Mutating a minibinder against a CBM20 domain

The target is the CBM20 domain of cyclomaltodextrin glucanotransferase from Thermoanaerobacterium thermosulfurigenes.

Target sequence: ILTGNQICVRFVVNNASTVYGENVYLTGNVAELGNWDTSKAIGPMFNQVVYQYPTWYYDVSVPAGTTIQFKFIKKNGNTITWEGGSNHTYTVPSSSTGTVIVNWQQ

Starting binder: NDEEEEEGLSEADRALFRYLLSQLRSVLATGGNIKAFMEYFPLAKRSMSVKAAQRAQRRIAEELNEYQQRLQ

A model of the two together, with the target as the first chain:
């Protein structure tokens, strides 16, 4: 909050199927996404209204004009399941809101 | 809990936080219009600090997700 300009970004992940008791969370390489610490991951994400299960979304204010890396995890109690594959990358706009839509990677 | 989520917020932020959660709970309890509530939330966020808005978003997501799971 005391840092520079931030932009609200809607993070959207498709095809993130879950079992009962399990929710999708978001983490990444900036403090606003918990710096890859699963205990600070952002969420639980929404899965209804704007997008519907198995699509999940969540709005986060992140540093404007920066390129961030992020990934999704599923949490069920103390059990954590990481999204597979490479980190997602997004360059945050400098002056307007953003939306980034990706698929859950196996 | 509600008390932990209100810690460190201004009185105005706390009032709107309580109002949002009360409205959500009423909508869920009565089978009301979840879509209308979720369309209102972005407007309410504009009147909150970033911290308060983030806390409200998290609690709303938690309660909606739990409600949805009980329906399954």

All structures and effects on binding described here are computed predictions, not measurements.

Is P42D favourable for binding, given that the binder's Pro42, in helix 3, has no steady target contact? It is predicted to be strongly favourable, and becomes the running best. Asp42 forms a salt bridge with Arg10 on a target strand. That pairing probably outweighs the like charges now close together: Asp42 with target Asp59, and binder Lys45 with Arg10.

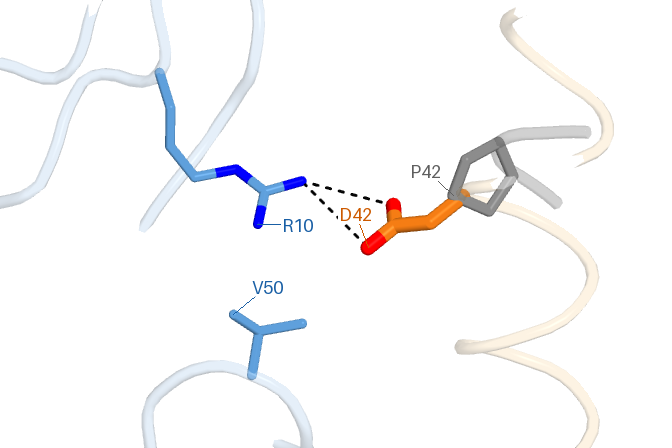
P42D beside target Arg10 and Val50, with the old side chain gray, the new one orange and target residues blue. Dashes in these pictures mark polar contacts in a single prediction; the text follows the consensus of the predictions, so the two can differ.

How do K35W and R58M change affinity, when Lys35 in helix 3 grazes target Val49 and the backbone of Arg58 in helix 4 hydrogen-bonds to target Tyr58? They are predicted to lower it sharply. Trp35 rests against Val49 and Met58 keeps the backbone bond, so the contacts do not explain the loss.

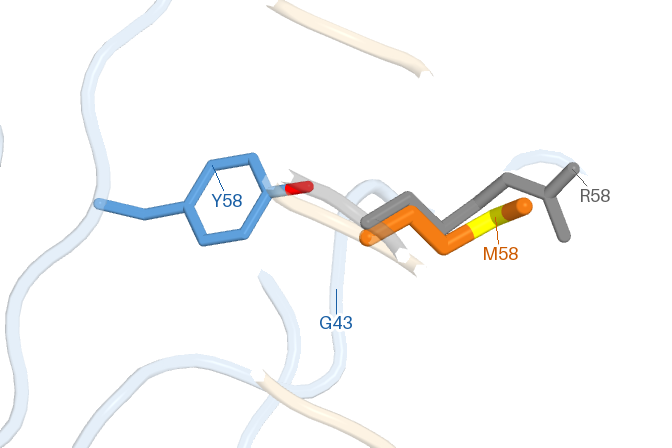
R58M with target Gly43 and Tyr58.

What is the verdict on I34Y with K45R? In helix 3, Ile34 brushes target Gln48 and Val49, while Lys45 forms a salt bridge with target Asp59, near Arg10. The pair is predicted to be very detrimental. Tyr34 gains a hydrogen bond to Gln48 and Arg45 keeps the bridge, leaving no evident cause.

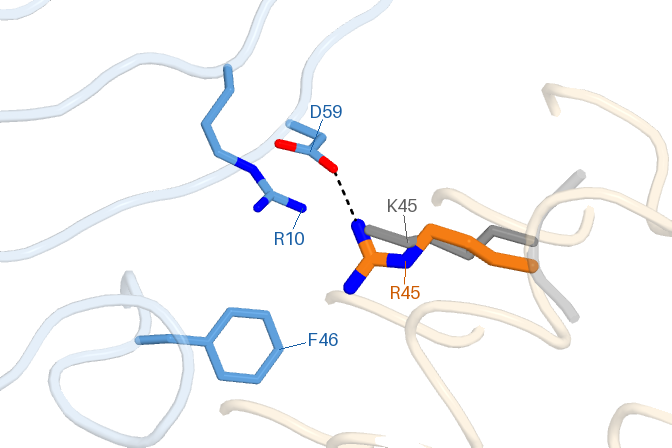
K45R with target Arg10, Phe46 and Asp59.

Does the binder lose affinity with K45R alone, replacing the lysine that pairs with target Asp59? No, predicted affinity is preserved, and the running best keeps Lys45. Arginine makes the same bridge, so either positive side chain seems to serve. This points to I34Y, alone or in combination, as the previous round's problem.

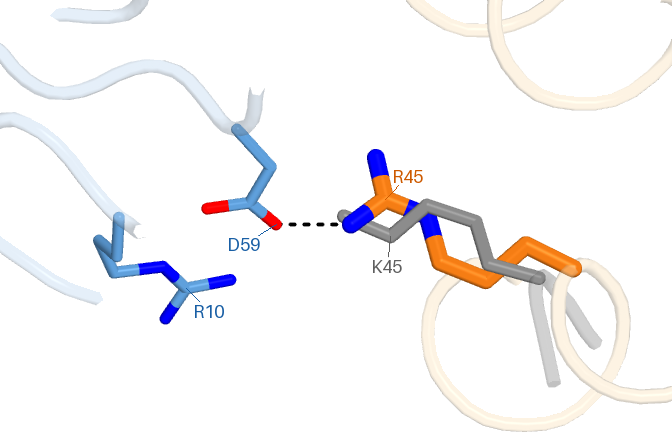
K45R with target Arg10 and Asp59.

Are Q54L and R58L favourable or unfavourable? In helix 4, Gln54 lightly touches target Tyr58, Val60 and Ser61, and Arg58 makes its backbone bond to Tyr58. The prediction is strongly unfavourable. No reliable bound arrangement emerges. This stretch may prefer polar side chains, though neither mutation is tested alone.

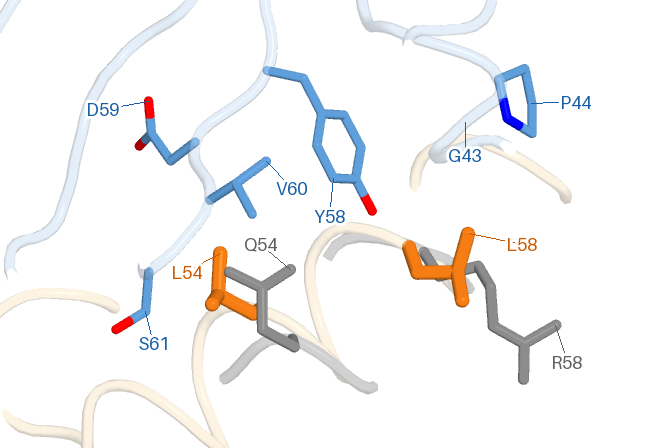
Q54L and R58L with target Gly43, Pro44, Tyr58, Asp59, Val60 and Ser61.

How does M38E change affinity, given that Met38 in helix 3 lies against Phe46 and Val49 in a target loop? Predicted affinity falls steeply. The binder can no longer be placed with confidence, probably because a charged glutamate would have to shed water to sit on this hydrophobic patch.

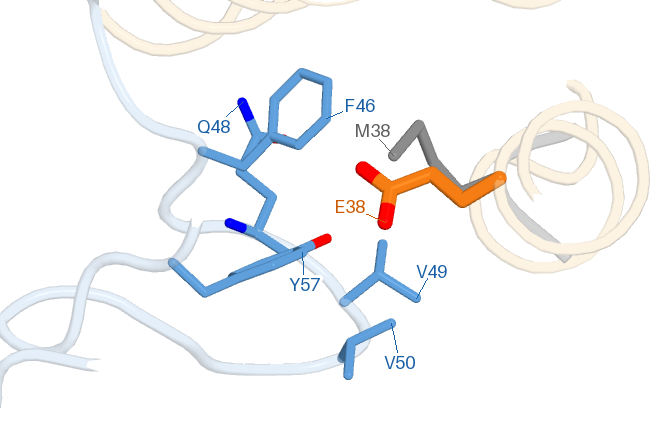
M38E with target Phe46, Gln48, Val49, Val50 and Tyr57.

What is the verdict on K35V with Q69L, where Lys35 skims target Val49 and Gln69 in helix 4 leans on target Tyr20? They are predicted to be highly detrimental. Val35 still only skims Val49, while Leu69 contacts Tyr20 and Gly21 and adds a backbone hydrogen bond to Tyr20. These added contacts leave the decline unexplained.

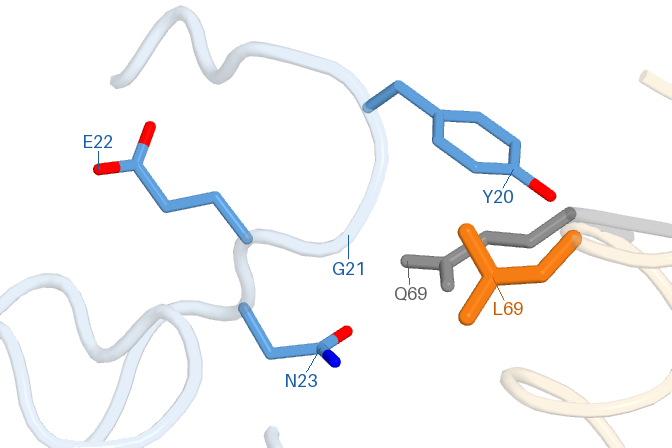
Q69L with target Tyr20, Gly21, Glu22 and Asn23.

Does a variant with F41L and K45E lose affinity? In helix 3, Phe41 just reaches target Phe46, and Lys45 pairs with target Asp59. Yes, a large loss is predicted, and the binding arrangement becomes uncertain. Glu45 would plausibly repel both Asp59 and the binder's own Asp42, although F41L may contribute too.

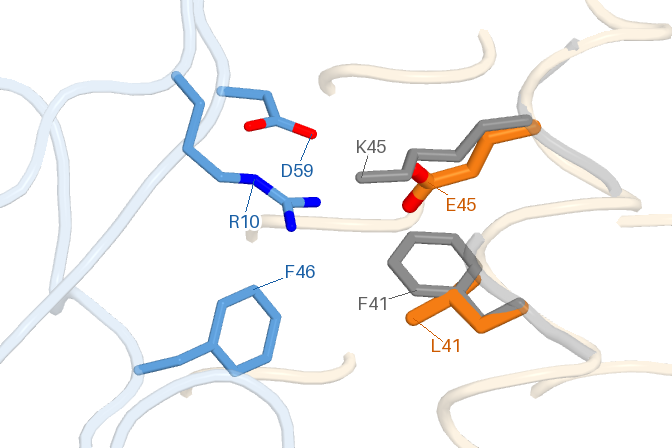
K45E and F41L, overlaid on the earlier design's pose, with target Arg10, Phe46 and Asp59.

Are E5D and K35P favourable, when Glu5 in helix 1 has no lasting target contact and Lys35 grazes target Val49? They are predicted to be favourable, and both join P42D in the running best. Asp5 stays out of contact and Pro35 still only grazes Val49. Proline might steady this part of helix 3, but the contacts offer no explanation and neither mutation can take sole credit.

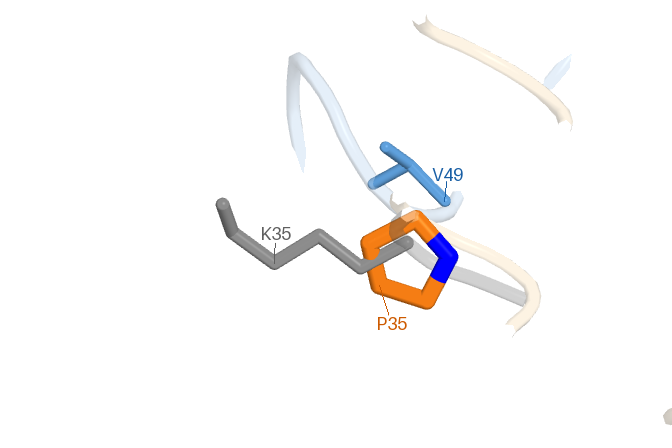
K35P with target Val49.

How do A61G and Q68L change affinity? In helix 4, Ala61 nestles against target Pro44 and Phe46, and Gln68 hydrogen-bonds to target Asn47 in the running best. They are expected to lower it greatly. Gly61 hardly reaches its partners, and Leu68 lies against target Gln48. The binder's Ile60 and Leu64 lose Phe46, while its Pro35, Phe41 and Asp42 gain contact with target Val49, Phe46 and Val50, respectively. The binder may have shifted toward helix 3.

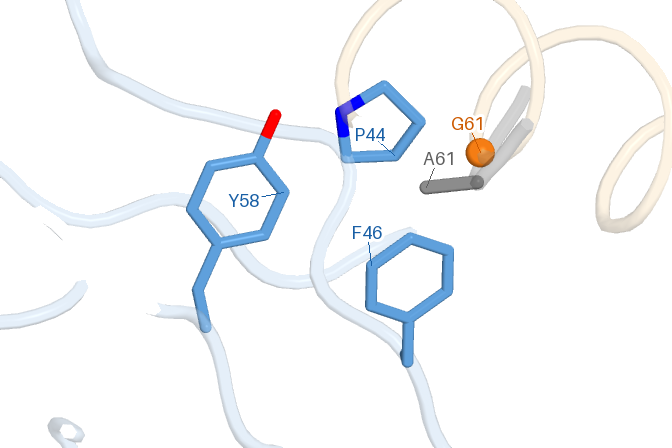
A61G with target Pro44, Phe46 and Tyr58.

What is the verdict on Q68L alone, replacing the glutamine bonded to target Asn47? It is predicted to be neutral, and is not kept. Leu68 rests on target Gln48 and Pro35 settles against target Val49, so the hydrogen bond seems replaceable. That implicates A61G in the previous round: glycine removes a snug methyl group and tends to loosen a helix.

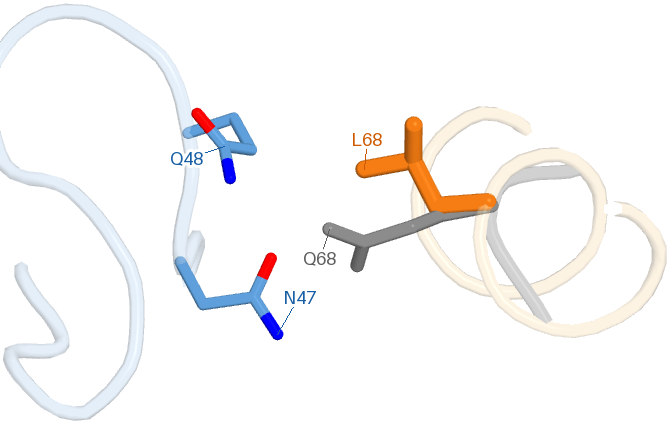
Q68L with target Asn47 and Gln48.

Does E66D cost affinity, given that Glu66 in helix 4 has no steady target contact? No, predicted affinity holds, and the running best stays. Asp66 keeps the charge and also makes no steady contact, which probably explains the tolerance. A new contact between binder Val50 and target Ser61 brings no evident benefit.

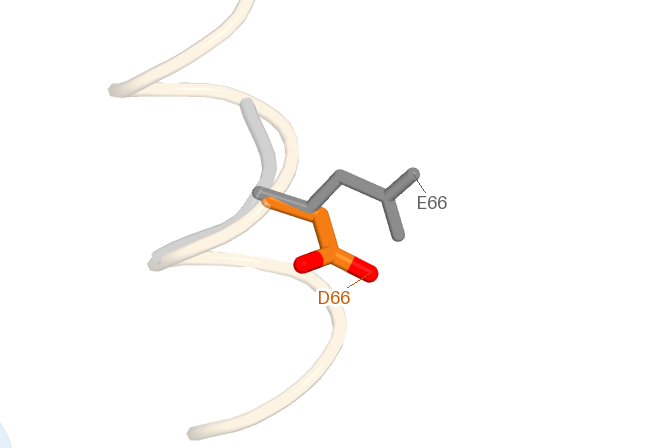
E66D, with no target residue close enough to be drawn.

Is E62F favourable or unfavourable, where Glu62 in helix 4 sits against target Pro44? Neither; it looks neutral in the prediction and is left out. Phe62 also sits against Pro44, suggesting that this contact needs no particular charge. The binder's Pro35, Phe41 and Val50 gain contact with target Val49, Phe46 and Ser61, respectively, without a clear payoff.

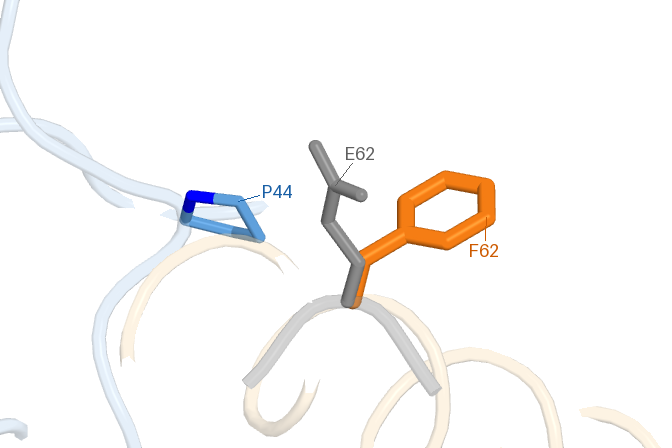
E62F with target Pro44.

How do Y19L and Q23Y change affinity, when neither Tyr19 nor Gln23, both in helix 2, steadily touches the target? They probably leave predicted affinity unchanged, and are not carried forward. Both new side chains likewise stay off the interface, a likely reason, although Pro35 closes in on target Val49.

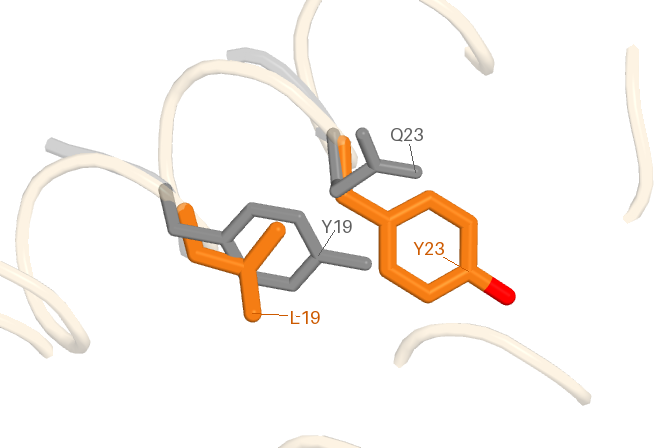
Y19L and Q23Y, with no target residue close enough to be drawn.

What is the verdict on L64F, given that Leu64 in helix 4 presses against target Phe46? It is predicted to be severely detrimental. Phe64 still contacts Phe46, but its larger, rigid ring may fit poorly in a space that suits leucine.

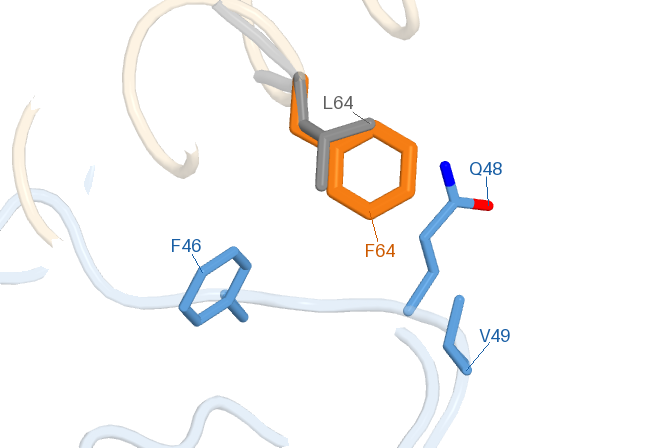
L64F with target Phe46, Gln48 and Val49.

Does the binder lose affinity if L64W replaces that same leucine against target Phe46? Yes, the predicted loss is large. Trp64 lies against target Gln48 and Val49 instead of Phe46. Both aromatic replacements fare badly, which suggests that the site has little room for extra bulk.

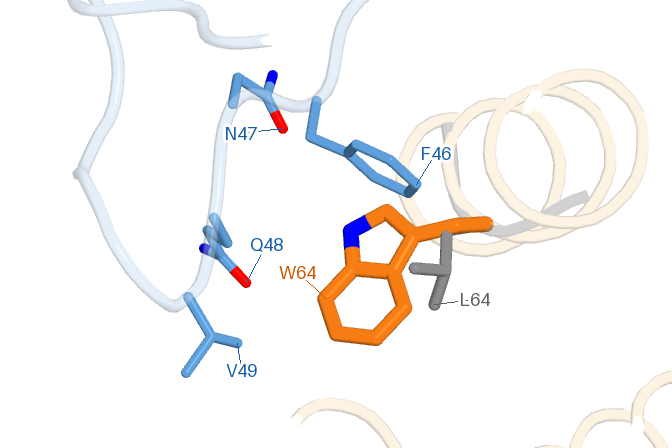
L64W with target Phe46, Asn47, Gln48 and Val49.

The best design overall carries E5D, K35P and P42D. It is predicted to bind far better than the starting binder, with a confidently modelled interface.

Final binder: NDEEDEEGLSEADRALFRYLLSQLRSVLATGGNIPAFMEYFDLAKRSMSVKAAQRAQRRIAEELNEYQQRLQ

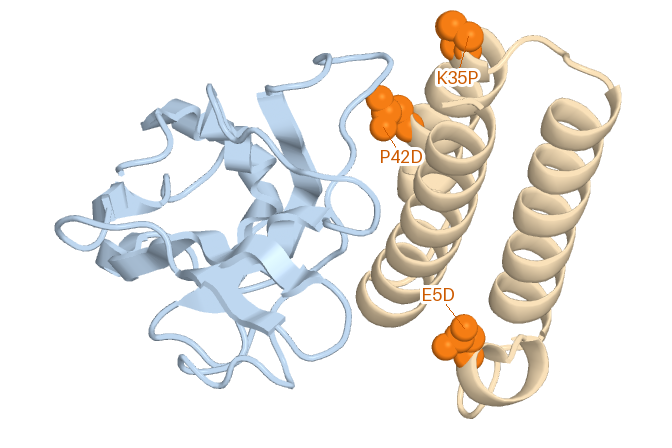
The final complex, with the target pale blue, the binder pale orange and side chains that differ from the start as orange spheres.

What does this target want from a binder? The predictions favour a close, mostly hydrophobic fit around target Phe46, supplied by the binder's Met38, Ile60, Ala61 and Leu64. Position 38 appears to need a nonpolar side chain, 61 a small one such as alanine, and 64 leucine in preference to an aromatic ring. They also favour complementary charges: aspartate at binder position 42 for target Arg10, and lysine or arginine at 45 for target Asp59.

Along helix 4, the modelled interface retains Gln57 against target Phe46 and Tyr58 and bonded to the Asp59 backbone, Arg58 bonded to Tyr58, Asn65 bonded to target Asn23 and the Met45 backbone, and Gln69 against target Tyr20. Binder positions 62, 66 and 68 tolerate the changes tried, and Pro35 is supported only together with Asp5.

The predictions argue against glutamate at 38 and aromatic bulk at 64 and, less directly, against glycine at 61, tyrosine at 34, negative charge at 45 and hydrophobic replacements at 58. Extra contacts alone are no guarantee of better predicted binding.